Reading a nanobody interface on the 24 kD subunit of NADH:ubiquinone oxidoreductase

Target, NADH:ubiquinone oxidoreductase 24 kD subunit from the Terrabacteria group (possibly one domain of it): MTKENLYLCMGSACHQLGVYEVLPQLQELITRYDLEDKIELKGSFCLETCSVGIVMKFKEKVFTKINPENIETKFQEEILPSILAVVQ
Starting binder, a nanobody of 119 residues: QVQLAETGGGLVQPGGARTLSCAASESISSLAFLGWYRQAPGKPRELVAEISSDGETRYGDSLKGRFTISRDNAANTVNLQMNNLAPEDTALYYCNALRMSGDSLSFYWGQGTQVTVSS

Folding the sequences together gives this model.
Amino acid sequence: MTKENLYLCMGSACHQLGVYEVLPQLQELITRYDLEDKIELKGSFCLETCSVGIVMKFKEKVFTKINPENIETKFQEEILPSILAVVQ
Amino acid sequence: QVQLAETGGGLVQPGGARTLSCAASESISSLAFLGWYRQAPGKPRELVAEISSDGETRYGDSLKGRFTISRDNAANTVNLQMNNLAPEDTALYYCNALRMSGDSLSFYWGQGTQVTVSS
Repeated sequence: MTKENLYLCMGSACHQLGVYEVLPQLQELITRYDLEDKIELKGSFCLETCSVGIVMKFKEKVFTKINPENIETKFQEEILPSILAVVQ
Repeated sequence: QVQLAETGGGLVQPGGARTLSCAASESISSLAFLGWYRQAPGKPRELVAEISSDGETRYGDSLKGRFTISRDNAANTVNLQMNNLAPEDTALYYCNALRMSGDSLSFYWGQGTQVTVSS
């Protein structure tokens, strides 16, 4: 069984936008929902294509405009259902 | 796979200073970012400082001027010098490393070292 990768942009633009505040929240959310054996959190360098916000990618879907205030909601609305639905 | 071990925590009087050290199980020169985060009870974990492989540094907004991150390649440690400590700096301090693997980064955390600034 292979974990799904959740990519978080770690390029210089995303650092300027505060990805270091998003990272610990994502780690806590994965632990909160007991998803350590289903999701692997990975970083990725942007090739300077990030323009308006922090980017994350999961299962071929790209999420933009991520920030410390919306990451919990985005995870709960977008990431969690795609993992829980597949369990069936 | 990368193991991180923090040392240097303890009890400190207000106005005091302390240096935290983080030892890594592999060469710190091969790690893309190294840093320190902290978490006070009931608060989210927050960035204290990070340093890139080429020496660029970034600090948390509330810590300007009091904290300094540095690398010691000979000792294979990343260090955090903390000055003029206040009760608000009481927290569990975590070392963090990002290691490049292919075209992605893996994240590693230490177990944390407690710094307590008593009033």

Residues are numbered sequentially along each chain, not by an antibody numbering scheme. The target's site combines helix residues His15, Tyr20, Leu23, Pro24 and Gln27, strand residues Tyr7, Leu41, Lys42, Gly43 and Ser44, and loop residues Met10 and Phe45. It is largely greasy, with a positive charge at Lys42.

The binder meets it with three variable loops, CDR1 to CDR3, and some framework. In CDR1, Phe33 lies against His15 and Phe45. In CDR2, Glu50 hydrogen-bonds to His15. CDR3 supplies most of the rest, and framework residues Tyr37, Arg45, Leu47 and Trp109 cover Tyr20, Leu23, Pro24 and Gln27. The structures are computed, and so are the outcomes: each one reflects how a structure prediction model rates the interface, and no experiment has confirmed any of them. Each design below edits the incumbent, meaning the best design so far.

What happens when p.Arg58Tyr in CDR2 is combined with p.Leu105Asn in CDR3? Predicted binding is unchanged, and the starting design stays the incumbent. Arg58 touches the target's His15 and Tyr20; Tyr58 keeps only His15. Leu105 packs against Met10, Gly43 and Phe45 while its backbone hydrogen-bonds with Gly43's backbone. Asn105 keeps that bond and adds one from its side chain to Gly43's backbone, but the packing goes. Nearby, Leu98 gains Gly43 and Ser106 loses its hydrogen bond to Lys42. Gains and losses may roughly cancel.

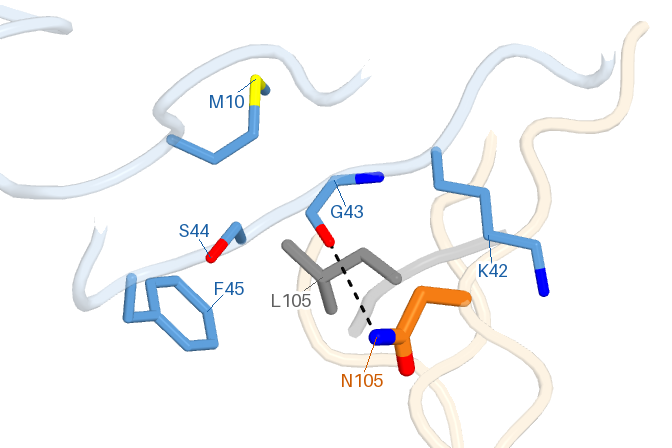
With the old side chain in gray, the new one in orange and the target's residues in blue, p.Leu105Asn is shown near Met10, Lys42, Gly43, Ser44 and Phe45. Only one of the repeated predictions is pictured each time, with dashes for its possible hydrogen bonds; some don't hold up in repeat predictions, and the text doesn't count them.

How does CDR3 respond to p.Asp103Ser + p.Ser104Pro? This pair is predicted to diminish binding severely, so the incumbent stands. Asp103 makes only marginal contact with the target's Ser44, while Ser104 rests on Lys42. With both edits, the model no longer places the binder reliably, so there are no new contacts to read. Proline stiffens a backbone, which may disturb the loop, but the two edits are not separated.

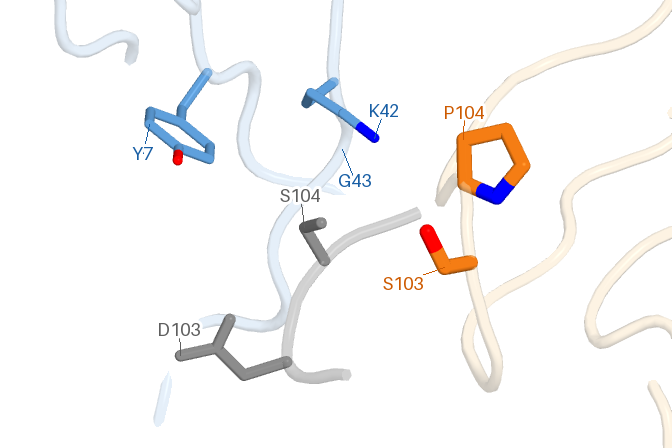
p.Asp103Ser and p.Ser104Pro, laid onto the earlier design's pose, near target residues Tyr7, Lys42 and Gly43.

Can two CDR3 side chains become tyrosines, as p.Met100Tyr + p.Phe107Tyr? The edits are computed to be highly unfavorable, and neither is kept. Met100 packs on the target's Phe45, and Phe107 reaches across Met10, Leu23, Leu41, Lys42 and Gly43. The edited pair yields no dependable placement. One possible reason is that tyrosine at 107 brings a polar hydroxyl into a mostly greasy pocket, though the change at 100 could matter as much.

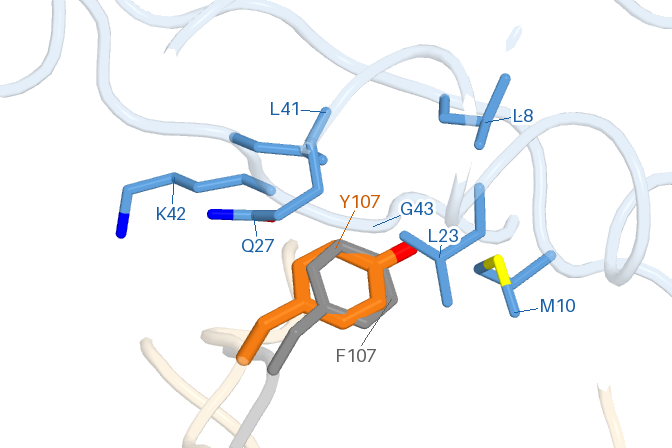
p.Phe107Tyr near target residues Leu8, Met10, Leu23, Gln27, Leu41, Lys42 and Gly43.

What do p.Phe33Thr in CDR1 and p.Glu50Gln in CDR2 do together? Predicted binding is reduced, clearly though not drastically, and the incumbent is retained. Phe33 covers the target's His15 and Phe45, and Glu50 hydrogen-bonds to His15. Neither replacement has a contact that can be trusted. Threonine is smaller and not aromatic, and glutamine lacks glutamate's charge; either loss might contribute.

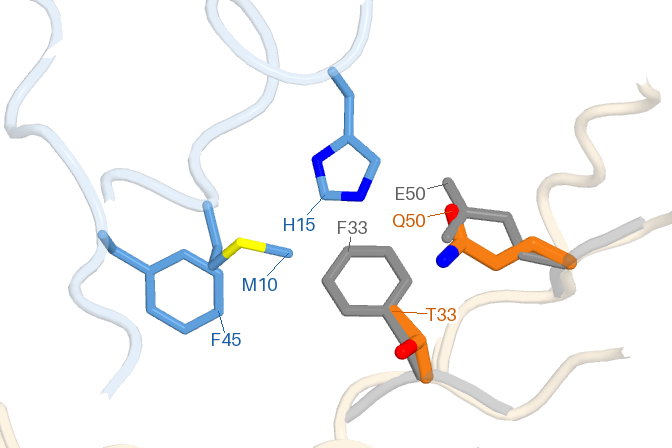
p.Phe33Thr and p.Glu50Gln, laid onto the earlier design's pose, near target residues Met10, His15 and Phe45.

What if CDR3 takes p.Ser106Asp + p.Phe107Val? The modelled interface improves, and both edits carry forward in a new incumbent. Ser106 hydrogen-bonds to the target's Lys42; Asp106 forms a salt bridge with it. Val107 is smaller than Phe107 and gives up Met10, Leu41 and Gly43, keeping Leu23 and Lys42. The new pairing of opposite charges plausibly outweighs the lost packing, but the edits arrive together and their shares are unknown.

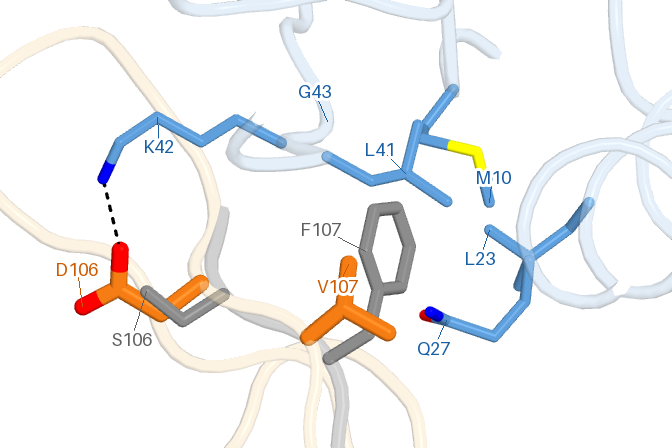
p.Ser106Asp and p.Phe107Val near target residues Met10, Leu23, Gln27, Leu41, Lys42 and Gly43.

How does the new incumbent take p.Phe33Leu + p.Ser104Phe + p.Leu105Pro? The trio is predicted to diminish binding by a wide margin, and none of it is kept. Beforehand, Phe33 packs on the target's His15 and Phe45, Ser104 now sits on Tyr7, and Leu105 combines packing on Met10, Gly43 and Phe45 with its backbone bond to Gly43. Afterwards no placement is credible. Proline's constrained backbone may be a poor match for a position that bonds through its backbone, but any of the three could be responsible.

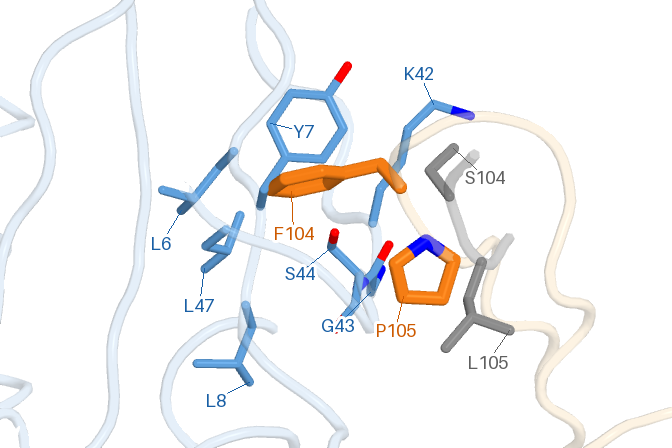
p.Ser104Phe and p.Leu105Pro, laid onto the earlier design's pose, near target residues Leu6, Tyr7, Leu8, Lys42, Gly43, Ser44 and Leu47.

Does CDR2 need its arginine, or will p.Arg58Leu do? Predicted binding is essentially unchanged, and the incumbent keeps Arg58. The arginine touches the target's His15 and Tyr20, whereas Leu58 retains only Tyr20. The charge therefore seems to earn little here, perhaps because a greasy side chain suits Tyr20 about as well.

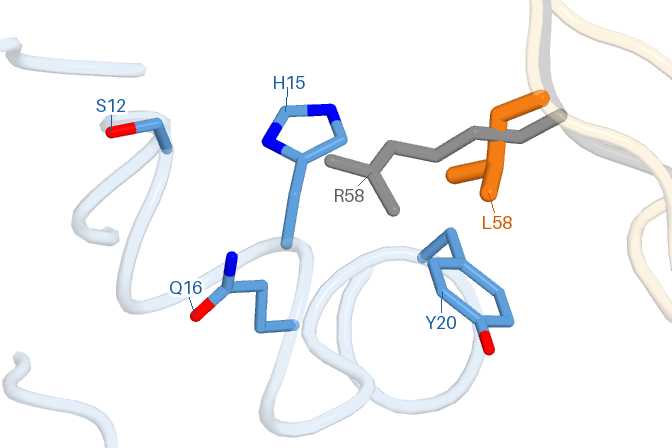
p.Arg58Leu near target residues Ser12, His15, Gln16 and Tyr20.

What changes if that edit is joined by one in CDR1, as p.Phe33Leu + p.Arg58Leu? The pair is computed to be unfavorable, and the incumbent stays. Leu58 again holds Tyr20 without His15. Leu33 drops the target's Phe45 and only grazes His15, while Leu105 picks up Ser44. Since p.Arg58Leu alone makes no difference in the same background, the loss points to position 33, where leucine offers less surface than the aromatic ring.

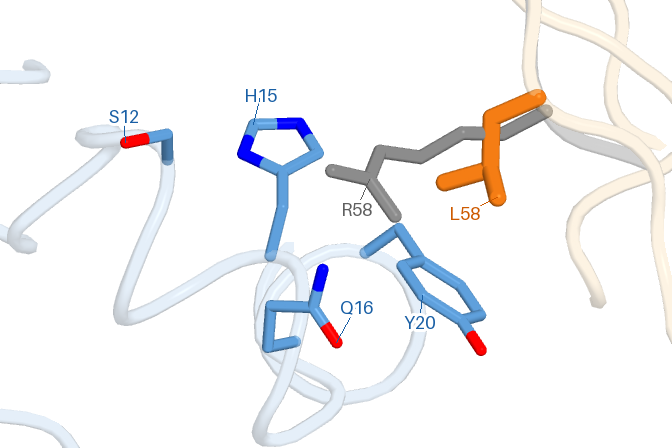
p.Arg58Leu, from the design that also carries p.Phe33Leu, near target residues Ser12, His15, Gln16 and Tyr20.

What follows from p.Glu50Asp in CDR2 with p.Leu98Arg in CDR3? The modelled interface deteriorates badly, and both edits are dropped. Glu50 hydrogen-bonds to the target's His15, and Leu98 packs on Met10; the edited design has no trustworthy pose. Aspartate keeps the charge on a shorter side chain, whereas arginine places a charge beside greasy Met10. The second looks the harsher change, but this design cannot prove it.

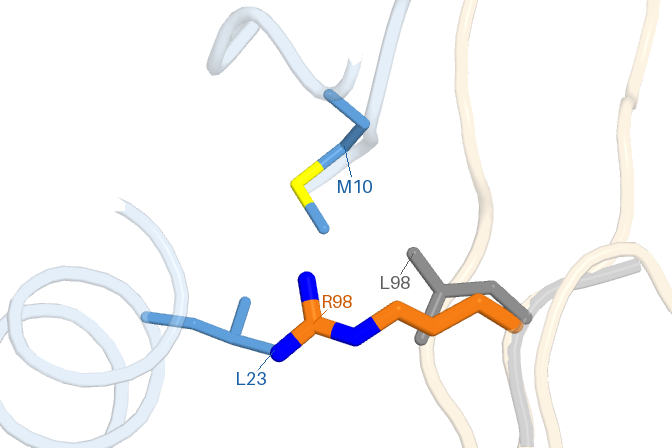
p.Leu98Arg, laid onto the earlier design's pose, near target residues Met10 and Leu23.

How much side chain does position 98 need: is p.Leu98Ala enough? Predicted binding is greatly reduced, and Leu98 stays. Alanine has no lasting contact with the target, so the packing on Met10 disappears. Arg58 also loses Tyr20, and Val107 loses Lys42. As this is a single edit, the effect belongs to it: alanine is probably too small to fill the space leucine occupies.

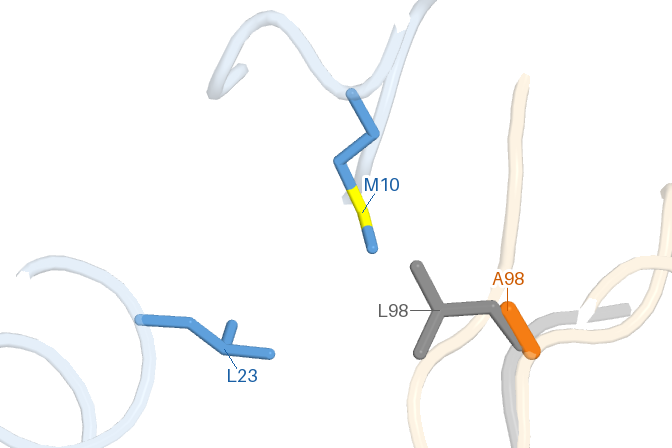
p.Leu98Ala near target residues Met10 and Leu23.

What do three edits across three loops achieve: p.Ala32Ile in CDR1, p.Arg58Leu in CDR2 and p.Met100Gln in CDR3? Together they are predicted to boost binding, and all three enter the incumbent. Ala32 hardly meets the target's Phe45, but Ile32 packs on it. Met100 goes the other way: it packs on Phe45, and Gln100 makes only slight contact. Leu58 trades His15 and Tyr20 for Tyr20 alone. That last edit is neutral by itself, so the gain may come from the larger greasy side chain at 32, from position 100, or from the combination.

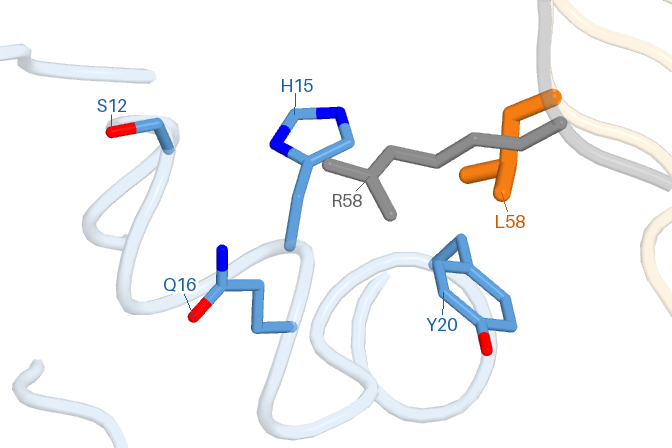
p.Arg58Leu, from the design that also carries p.Ala32Ile and p.Met100Gln, near target residues Ser12, His15, Gln16 and Tyr20.

Can CDR1 and CDR2 accept other greasy residues, as p.Phe33Met + p.Leu58Ile? The pair is computed to be strongly unfavorable, and the incumbent is untouched. Phe33 covers the target's His15 and Phe45, and Leu58 covers Tyr20, but the edited design has no reliable placement. Methionine is greasy but not aromatic, which may be the trouble at 33; the part played by isoleucine at 58 is unresolved.

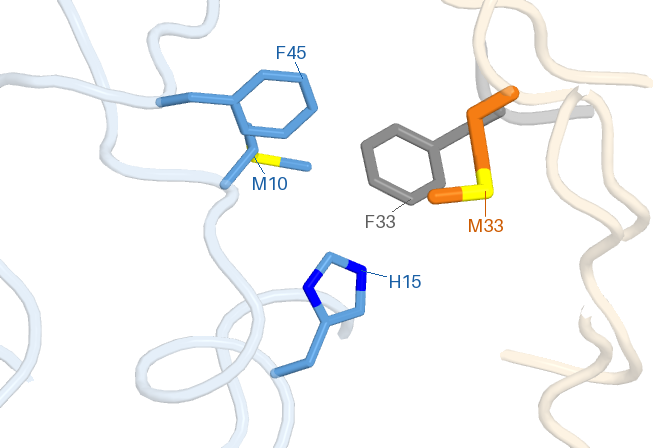
p.Phe33Met near target residues Met10, His15 and Phe45.

Would a larger greasy residue at the heart of CDR3, p.Leu105Phe, fill the site better? Predicted binding drops sharply, and Leu105 remains. The leucine touches the target's Met10, Gly43 and Phe45 and bonds to Gly43 through its backbone. With phenylalanine, the model finds no dependable arrangement. The ring is probably too bulky for the space beside Gly43.

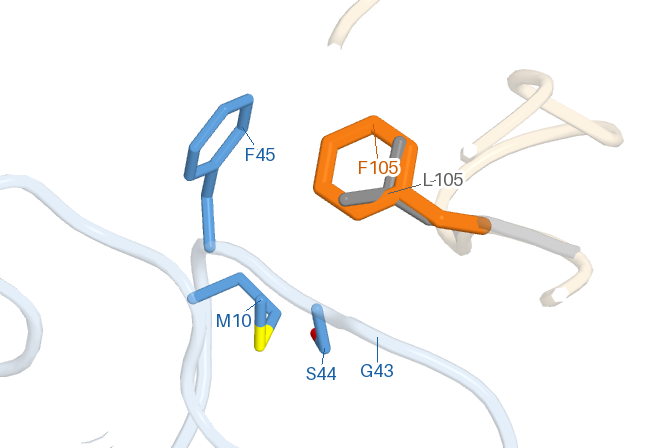
p.Leu105Phe near target residues Met10, Gly43, Ser44 and Phe45.

What is the effect of p.Leu31Ile, a subtle change of shape in CDR1? The modelled interface improves, and the edit joins the incumbent. Neither Leu31 nor Ile31 has a steady contact with the target, so the contacts do not explain the gain. An indirect effect on the shape of CDR1 is possible, but nothing here shows it.

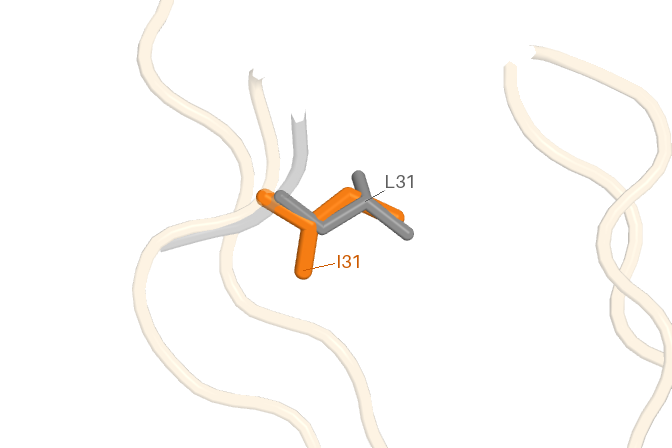
p.Leu31Ile, with no target residue close enough to be drawn.

How does CDR3 fare with p.Asn96Asp + p.Asp106Glu + p.Val107Arg? The combination is predicted to diminish binding heavily, and the incumbent stands. Asn96 only brushes the target's Leu23, Asp106 holds the salt bridge with Lys42, and Val107 packs on Leu23 and Lys42. None of the replacements has a reliable position. Arginine at 107 would set a positive charge near positive Lys42, a likely source of repulsion, though the three effects are not separated.

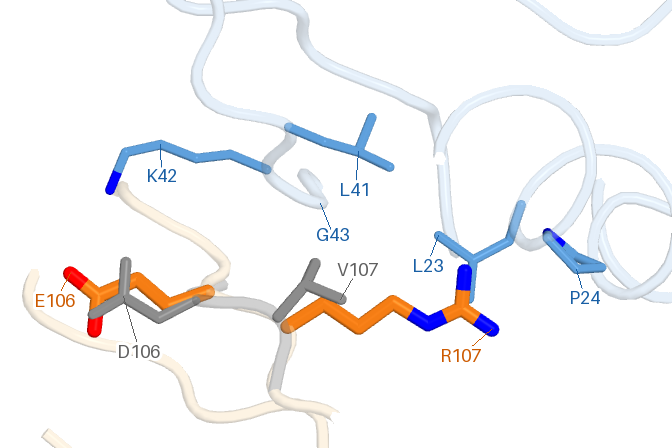
p.Asp106Glu and p.Val107Arg, laid onto the earlier design's pose, near target residues Leu23, Pro24, Leu41, Lys42 and Gly43.

What becomes of CDR2 with p.Glu50Asn alone? Predicted binding is plainly reduced, and Glu50 stays. The glutamate hydrogen-bonds to the target's His15; Asn50 instead hydrogen-bonds to Tyr20 and packs on it. A hydrogen bond survives, but with a different partner. Asparagine is shorter and uncharged, so it is probably a poorer match for His15.

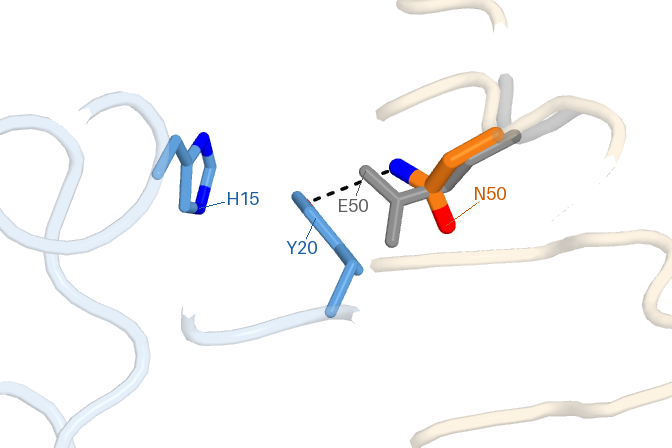
p.Glu50Asn near target residues His15 and Tyr20.

Can a polar side chain of similar length replace the CDR3 leucine, as p.Leu105Gln? The edit is computed to be very unfavorable, and it is not adopted. Gln105 keeps the backbone bond to the target's Gly43 and the packing on Gly43 and Phe45. It even adds packing on Ser44 and a side-chain hydrogen bond to Ser44's backbone. What it loses is Met10. Placing a polar group in a greasy spot may be costly, yet the contacts do not fully explain so large a drop, since Asn105 also lost Met10 in the first design without a net change.

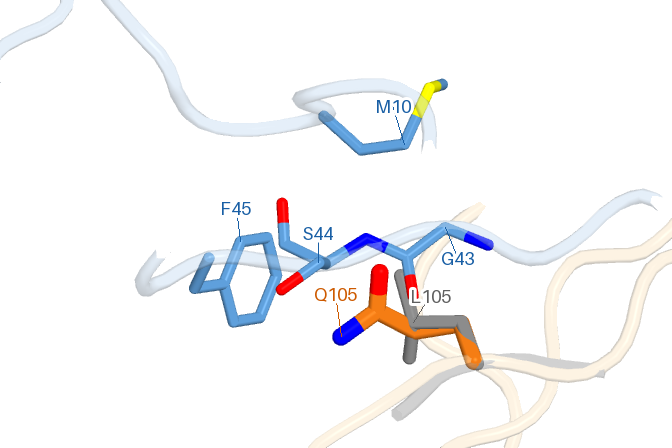
p.Leu105Gln near target residues Met10, Gly43, Ser44 and Phe45.

The best design overall is therefore the one completed by p.Leu31Ile. It differs from the start by p.Leu31Ile + p.Ala32Ile + p.Arg58Leu + p.Met100Gln + p.Ser106Asp + p.Phe107Val. It is predicted to bind far better than the start, and the model is moderately confident in its interface.

Final binder: QVQLAETGGGLVQPGGARTLSCAASESISSIIFLGWYRQAPGKPRELVAEISSDGETLYGDSLKGRFTISRDNAANTVNLQMNNLAPEDTALYYCNALRQSGDSLDVYWGQGTQVTVSS

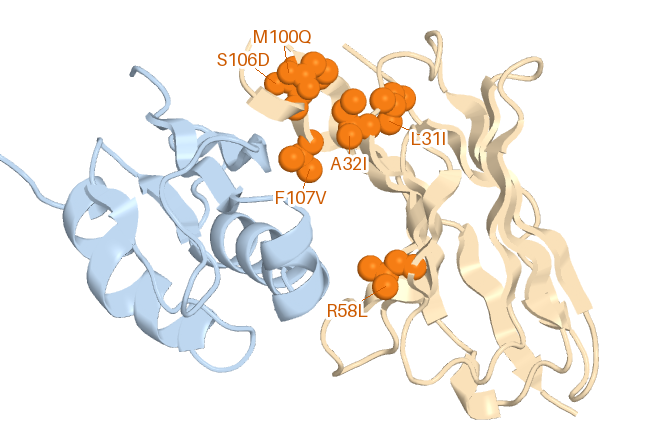
The whole final complex, with the target in pale blue, the binder in pale orange and the side chains that differ from the start as orange spheres.

What does this target want from a binder? The predictions favor a greasy, well-fitted surface with one well-placed negative charge on each side. At 33, they favor phenylalanine, which reaches the target's Met10, His15 and Phe45 in the final model; every design with threonine, leucine or methionine there does worse, though always alongside another edit. At 50, they favor glutamate facing His15. Asparagine alone is worse, and glutamine and aspartate fare poorly in company.

In CDR3, position 98 needs leucine's bulk against Met10: alanine alone fails badly in the model, and arginine does so in a pair. Position 105 favors leucine, which joins greasy packing to a backbone bond with Gly43. Phenylalanine and glutamine each cost a great deal, while asparagine broke even when paired with p.Arg58Tyr, so the preference is strong but not absolute. Aspartate at 106 and valine at 107 work as a pair, the first bridging to Lys42 and the second packing on Leu23 and Lys42.

Other positions are looser or less certain. Position 58 tolerates a swap from arginine to leucine, which still covers Tyr20. Isoleucine at 31 helps for no visible reason. Isoleucine at 32 and glutamine at 100 were only tried together, and neither stands out among the final contacts. Framework residues Tyr37, Arg45, Leu47 and Trp109 touch Tyr20, Leu23, Pro24 and Gln27 but were never varied, so their importance is untested.

The predictions advise against trimming Leu98 or swapping Phe33 for a non-aromatic residue. More tentatively, because the edits came in groups, they also advise against proline at 104 or 105 and a positive charge at 98 or 107.